Biochemist: A phenylalanine with arginines close beside it marks this site on the target, an Actinomycetes RNA polymerase sigma-70 factor, or possibly one domain of it.

The target sequence is MSEQDAACIERSRRDPEAFAEVFRRYAPDLTRYVTRRLGRDAADDVVAETFLAAFRQRDRYDPARPSARPWLYGIATNQMGRHVRAEVRQLRVLERTGTDQVTAPFTDRSDDRVSAQASGRSLAGALAALPKGHRDALLLIAWADLNYEETAQALGVRLGTVRSRVSHAAPRTRQEQSDNGGGHP

The starting minibinder, of 63 residues, is MSREELLQEYIYSLIRAGYREESALARAKARGELSPEEVRRIRERYDREEEEIRRRYRRRRRA

Computed backbone of the complex, before any changes:
């Protein structure tokens, strides 16, 4: 019998200790995500600002939503916007260390994976060059595991806007277009 | 104390201060004493409290 997020948030209107369940549920993953985007130095402040802002806005939570997760990640996204220098600095750190590489099995395109891996610094640079809204949409999906609808909710935009932003932000090659299914993620 | 435990204590201290600010504003309104000057005074008091909480956390995190 787990208590839904909406019930915890509703109780927190009269008993601030009730908000602790929302914090315990989401803080670990949120901290990991914000640390990855901003680096350790800025992350704790952003996480704290996020939960304080969420608490102050708790009467605006939509009780029909089954999960507070997209709502919290949306607030975090707004708070991270106040830390643009920290985000740029963190992307430079990832570029220098090559630690933002993604390892995945390649069945048909091993040369593309090796090239992307060898260019790990250029991936961090590409992320830094995106408009913020495009970077937010991409990383909520890639690093926070939100789906497209959850991302639209978090960013306060239409689903089509999320699809457009992800499509323009995702890496593409200038190779011959070979649409092997069109719907591959 | 772990980073998670320090962060939890920090966040909850901020939340409690925010709730006390809300309560102070609500009490002043109920007494008919909520003026722009009183709102500013209440907010300034709790802003100072929040800054002290943040400074304490940053010192403890560095230790």
């Amino acid at each position: 019998m787990s208590e839904q997020d909406a019930a915890c948030i509703e109780r927190s209107r009269r008993d601030p200790e009730a908000f602790a369940e929302v914090f315990r549920r989401y803080a670990p993953d949120l901290t990991r995500y914000v640390t990855r985007r901003l680096g350790r130095d800025a992350a704790d402040d952003v996480v704290a600002e996020t939960f304080l802002a969420a608490f102050r806005q708790r009467d605006r939570y939509d009780p029909a939503r089954p999960s507070a997760r997209p709502w919290l990640y949306g607030i975090a996204t707004n708070q991270m916007g106040r830390h643009v220098r920290a985000e740029v600095r963190q992307l430079r750190v990832l570029e220098r260390t090559g630690t933002d590489q993604v390892t995945a099995p390649f069945t048909d395109r091993s040369d593309d994976r090796v090239s992307a891996q060898a260019s790990g610094r250029s991936l961090a640079g590409a992320l830094a060059a995106l408009p913020k809204g495009h970077r937010d949409a991409l990383l909520l999906i890639a690093w926070a595991d939100l789906n497209y609808e959850e991302t639209a909710q978090a960013l306060g935009v239409r689903l089509g806007t999320v699809r457009s932003r992800v499509s323009h932000a995702a890496p593409r090659t200038r190779q011959e277009q070979s649409d092997n299914g069109g719907g591959h993620p | 104390m772990s980073r998670e435990e320090l962060l939890q204590e920090y966040i909850y201290s901020l939340i409690r201060a925010g709730y006390r600010e809300e309560s102070a504003l609500a009490r002043a309104k109920a007494r008919g004493e909520l003026s722009p000057e009183e709102v500013r005074r209440i907010r300034e008091r709790y802003d100072r409290e929040e800054e002290e909480i943040r400074r304490r956390y940053r010192r403890r995190r560095r230790a």

Structural biologist: That is the target's F55, on a mostly helical surface facing the binder's two helices. All structures and outcomes here are computed, with nothing measured at the bench. Each candidate is compared with the baseline, the best design so far.

Biochemist: Should E50I make the binder worse than the baseline?

Structural biologist: Yes, far worse in the prediction. E50, on the binder's second helix, forms a salt bridge with the target's R56, and the variant has no reliable pose. Isoleucine cannot pair with arginine, which may matter in this background.

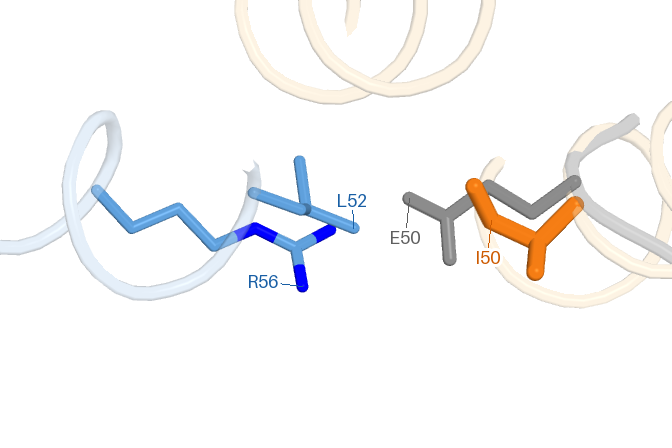
E50I overlaid on the baseline pose near target L52 and R56, with the old side chain gray, the new one orange and target residues blue. Dashes in these pictures mark polar contacts in a single prediction; a bond that most other predictions lack is treated as absent in the text.

Biochemist: Does Y12M make a better or a worse binder?

Structural biologist: A better one, as predicted, and it becomes the baseline. On the first helix, Y12 lies against the target's E17 and A20 and hydrogen-bonds to E17. Methionine gives up that bond but keeps the packing, so a flexible nonpolar chain may fit more comfortably than a ring.

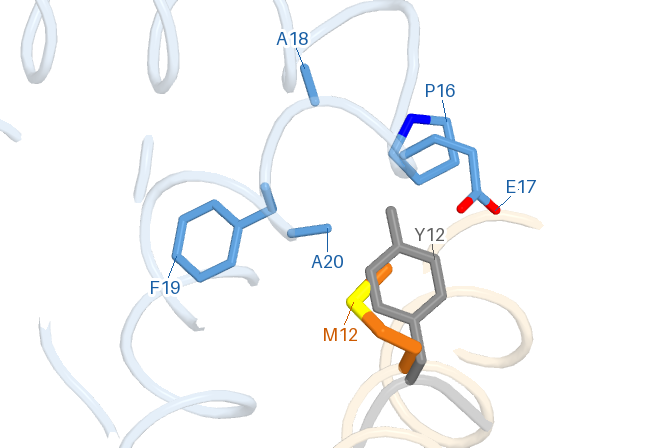
Y12M beside target E17 and A20.

Biochemist: Is I15V tolerated without loss of affinity?

Structural biologist: No, a large loss is predicted. The first helix's I15 packs against target F19 and F55. With valine the binder shifts, position 15 only grazes target L123, and binder R61 loses its salt bridge to target D44. Valine is probably too short for those rings.

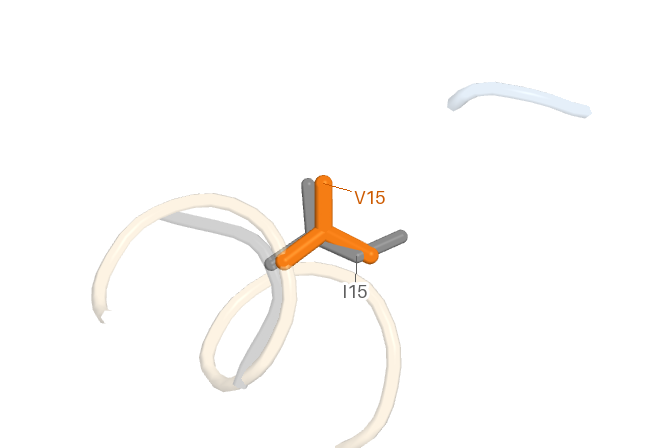
I15V, with the old binder overlaid on the new pose and no target residue close enough to draw.

Biochemist: Does E22N favor or disfavor binding?

Structural biologist: It strongly disfavors predicted binding. E22, on the first helix, pairs with the target's R58, and the variant cannot be placed with confidence. Asparagine is shorter and neutral, so it presumably cannot replace that salt bridge.

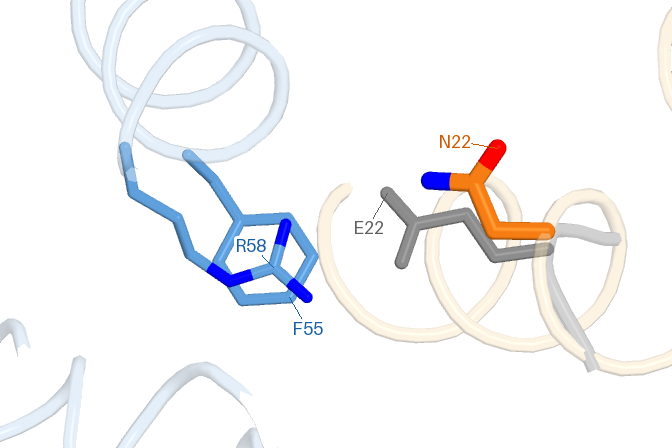
E22N overlaid on the baseline pose near target F55 and R58.

Biochemist: True or false: L7F costs some binding.

Structural biologist: True, and the computed cost is large. L7, early in the first helix, rests on target D44 and V47. No convincing pose emerges with phenylalanine. The ring may be hard to accommodate in this baseline, but there are no contacts to confirm that.

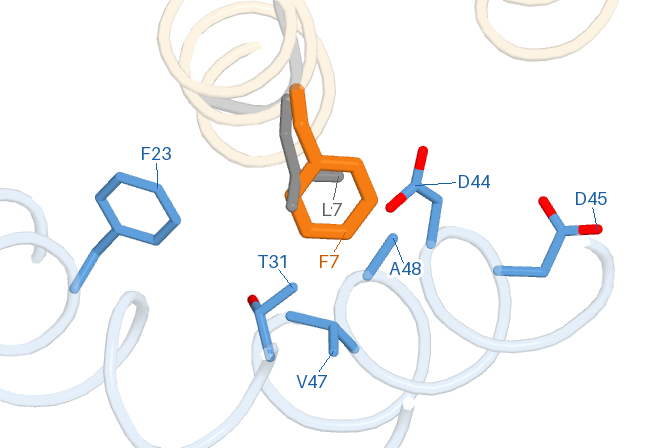
L7F overlaid on the baseline pose near target F23, D44 and V47.

Biochemist: Does Y19E damage binding?

Structural biologist: It does, severely, in the model. The first helix's Y19 hydrogen-bonds to the backbone of target R14 and packs against R14, P16 and F55. Glutamate keeps only P16, suggesting the broad ring and its hydroxyl matter. Binder L7 gains contact with target F23, but I15 leaves target F19, and the binder's E22 and E50 lose their salt bridges.

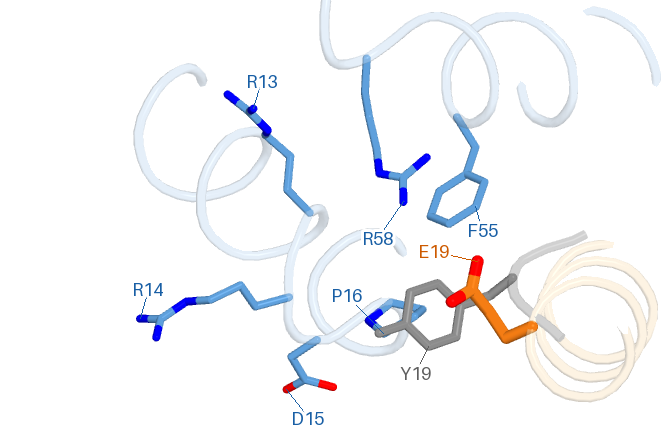
Y19E near target R14, P16 and F55.

Biochemist: Should Q8E/S35T/R41E bind worse than the baseline?

Structural biologist: No, it is expected to bind about the same, so the baseline stands. On the first helix, E8 keeps glutamine's contact with target F23 and adds packing and a salt bridge with R24. Binder positions 35, in the loop, and 41, on the second helix, make no lasting target contact before or after.

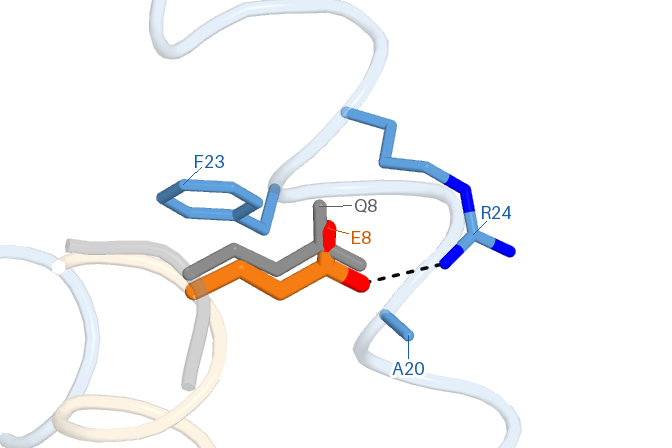
Q8E beside target F23 and R24.

Biochemist: Is the binder better or worse with G18A?

Structural biologist: Much worse, by the prediction. G18, on the first helix, has no consistent target contact, whereas alanine's methyl group meets the target's F55. That looks favorable, so the contacts do not explain the loss.

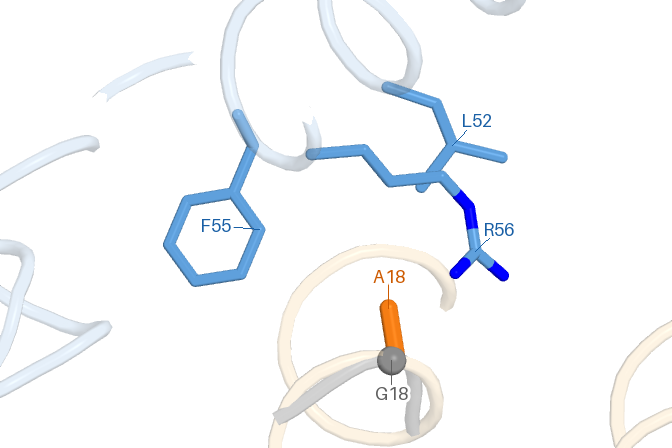
G18A near target L52, F55 and R56.

Biochemist: Is E4R tolerated?

Structural biologist: Yes, with predicted affinity about unchanged, and it is not carried forward. Near the start of the first helix, E4 just brushes target P28. Arginine packs against it and hydrogen-bonds to the backbone of target R24, while binder R61 switches its salt bridge from target D44 to D45. These changes seem to add little overall.

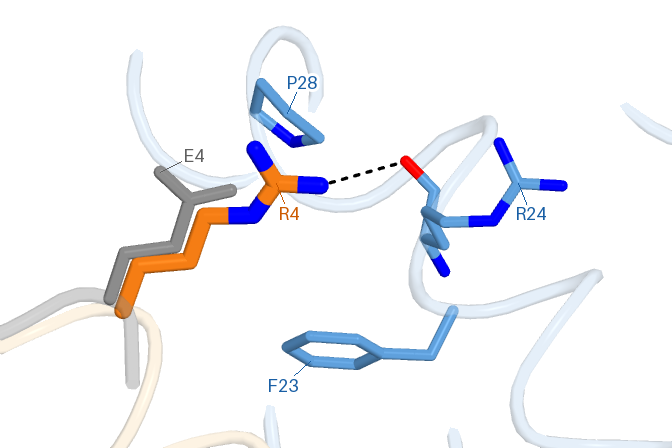
E4R beside target R24 and P28.

Biochemist: Does Y57R favor or disfavor binding?

Structural biologist: It heavily disfavors modelled binding. Y57, on the second helix, packs on target D44 and hydrogen-bonds to it. Arginine might seem a natural partner for aspartate, yet no dependable pose results. Tyrosine's shape may count for more than an added charge.

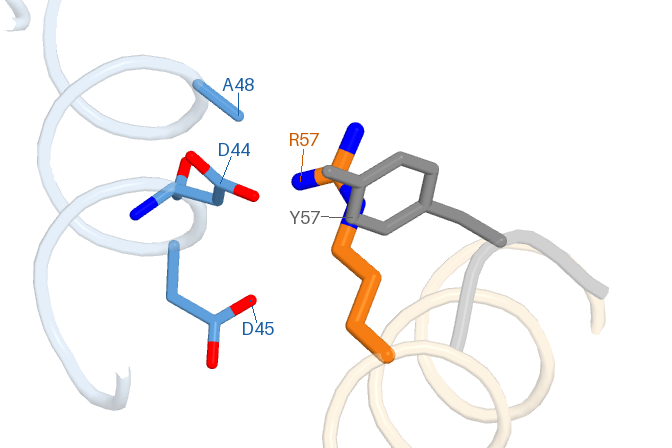
Y57R overlaid on the baseline pose near target D44, D45 and A48.

Biochemist: True or false: I15V/E22Y/Y57R costs some binding.

Structural biologist: True, a great deal is predicted to be lost. The edits alter the side chains that meet target F19 and F55, R58, and D44, respectively, and the pose becomes uncertain. I15V and Y57R each fare badly alone, so E22Y cannot be judged separately.

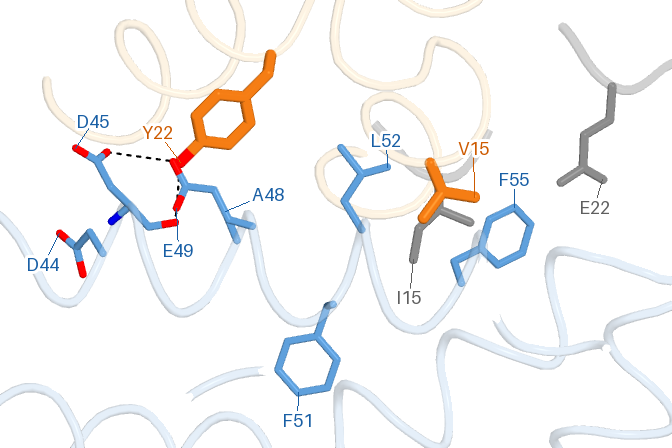
I15V and E22Y, with target residues including F51, L52 and F55.

Biochemist: Does L7F/G18A/E50I damage binding?

Structural biologist: It doesn't; predicted binding improves, and this becomes the baseline. F7 keeps leucine's contacts with target D44 and V47 and also reaches F23. A18 packs on target F55, while I50 gives up the salt bridge and only skims target L52 and R56. Binder L14 and Y57 lose their packing on target L52 and D44, respectively.

Each edit alone is far worse in the predictions, so the gain belongs to the combination. Perhaps together they allow a subtly different seating that accommodates the ring and the methyl.

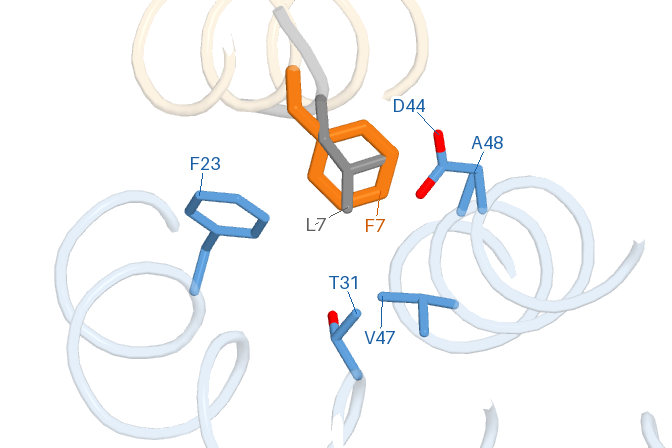
L7F beside target F23, D44 and V47.

Biochemist: Should Q8E alone bind worse than this baseline?

Structural biologist: No, the prediction is about level, and the baseline stays. Glutamate again keeps target F23 and adds packing and a salt bridge with R24. Exposed charge pairs compete with water, which could be why this one brings no clear benefit.

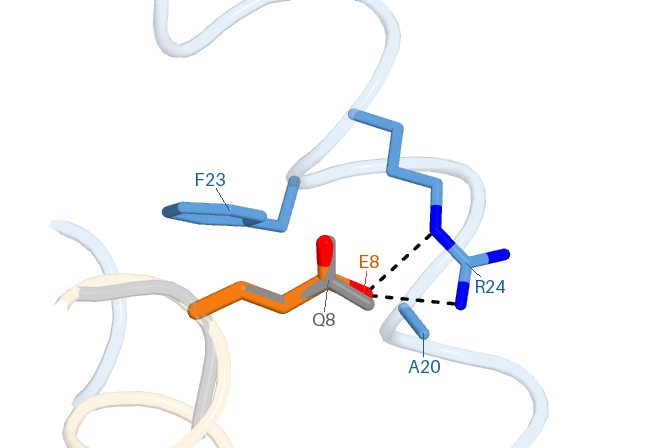
Q8E near target A20, F23 and R24.

Biochemist: Does F7Y/Q8V/Y10I give a better or a worse binder?

Structural biologist: A far worse one, as computed. All lie on the first helix. Y7 keeps target V47 but loses F23 and D44, V8 holds F23 and adds R24, and I10 loses tyrosine's contact with A48. Binder R61 gains packing on target D44. Poorer packing at 7 and 10 is a plausible cause, but no edit is isolated.

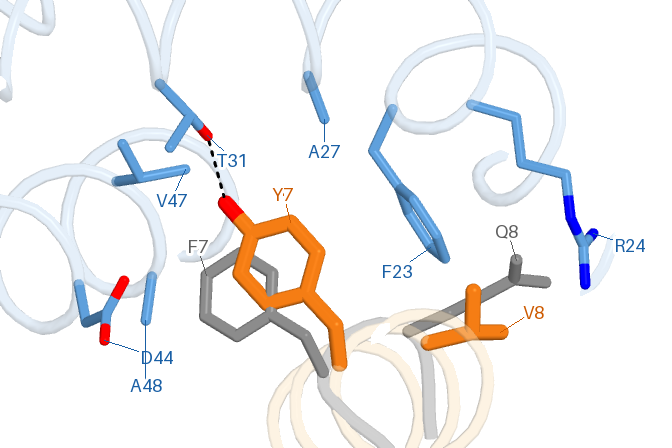
F7Y and Q8V near target F23, R24, D44 and V47.

Biochemist: Is S23Q tolerated without loss of affinity?

Structural biologist: Yes, predicted affinity holds about steady, and the baseline is unchanged. Neither serine nor glutamine at this first-helix position stays in contact with the target, which probably explains the indifference.

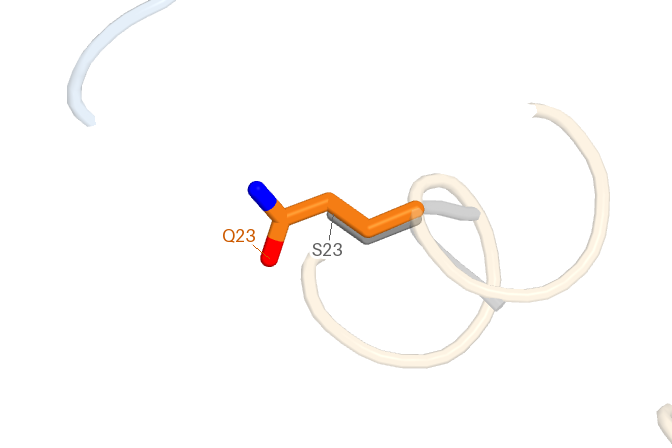
S23Q, with no target residue close enough to draw.

Biochemist: Does I11M/L14Q/E22G favor or disfavor binding?

Structural biologist: It sharply disfavors predicted binding. Along the first helix, M11 retains isoleucine's contacts with target F23, A48 and F51, and Q14, like leucine, only grazes A48 and L52. G22 loses the salt bridge to target R58, while binder I50 gains packing on L52. The lost bridge fits the E22N result, though the other edits may contribute.

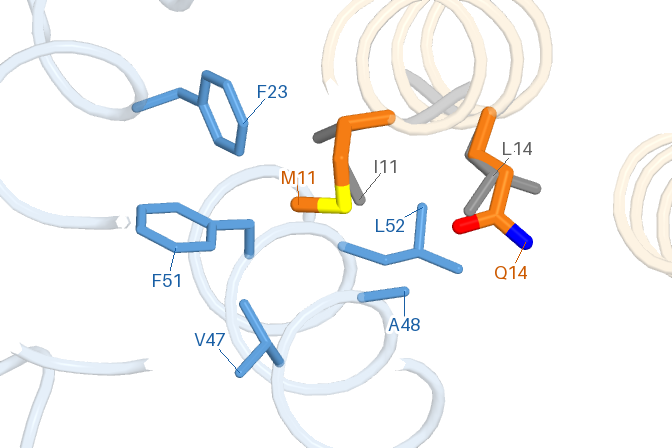
I11M and L14Q near target F23, A48, F51 and L52.

Biochemist: True or false: Y19E costs binding on this baseline.

Structural biologist: True, the predicted loss is again large. Glutamate now touches both P16 and F55 on the target, but still loses the packing on R14 and the hydrogen bond to its backbone. Merely reaching F55 appears insufficient to replace tyrosine.

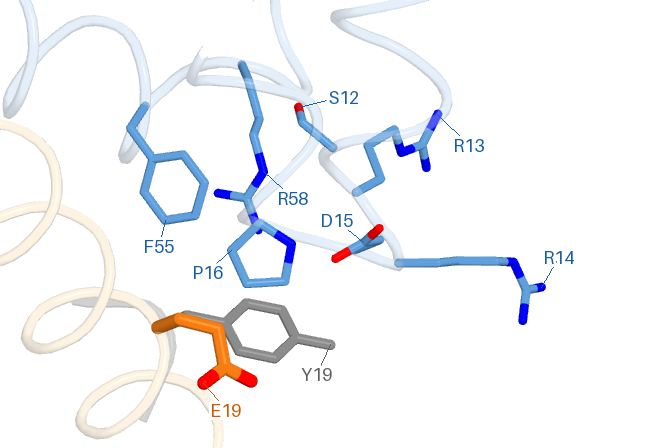
Y19E beside target R14, P16 and F55.

Biochemist: Does A18G damage binding?

Structural biologist: It does; modelled binding suffers greatly. Removing the methyl that rests on target F55 leaves no trustworthy pose. Alanine is thus favored alongside F7 and I50, but glycine alongside L7 and E50, which suggests these positions are coupled.

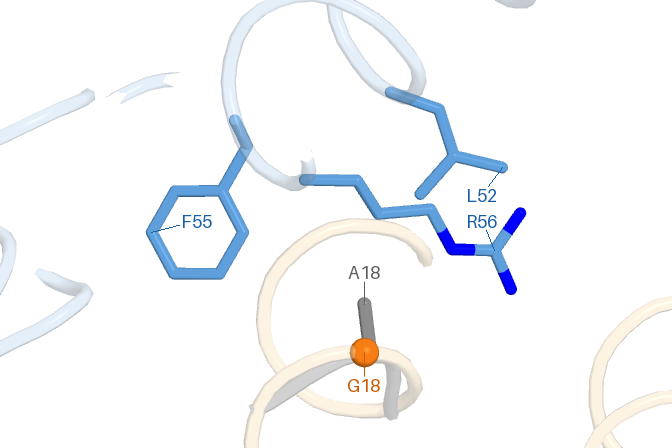
A18G overlaid on the baseline pose near target L52, F55 and R56.

Biochemist: Which design comes out best overall?

Structural biologist: The one carrying L7F/Y12M/G18A/E50I, predicted to bind far better than the start, with a confidently modelled interface.

Its sequence is MSREELFQEYIMSLIRAAYREESALARAKARGELSPEEVRRIRERYDREIEEIRRRYRRRRRA

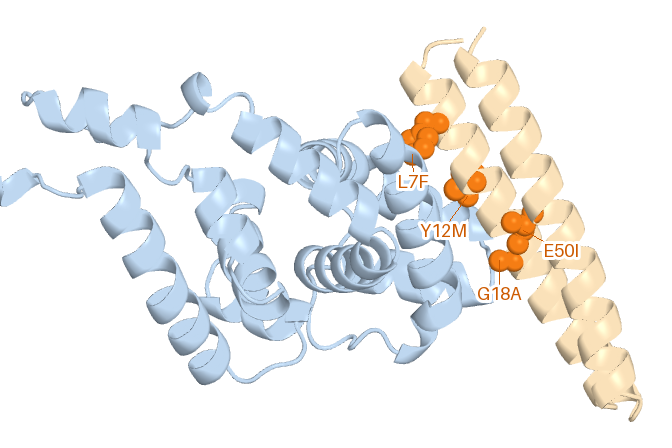
The whole final complex, with the target pale blue, the binder pale orange and side chains that differ from the start as orange spheres.

Biochemist: What does this target want from a binder?

Structural biologist: The predictions favor a helix laying nonpolar side chains across the target's phenylalanines: F7 on F23, I11 on F23 and F51, and I15 on F19 and F55. They favor methionine over tyrosine at binder position 12, and tyrosine at 19 to reach target R14, P16 and F55.

Around that patch, they favor binder E22 opposite target R58, and Y57 hydrogen-bonded to target D44. The modelled interface also pairs binder R16, E21, R58 and R61 with target E17, R56, D45 and D44, respectively, though no edit tests those binder residues directly. Binder positions 4, 8 and 23 tolerate the polar substitutions tried, without gain.

The predictions argue against shortening I15, removing the charge at 22, or swapping Y19 or Y57 for the charged residues tried. They favor F7, A18 and I50 as a set, and warn against introducing any of them alone.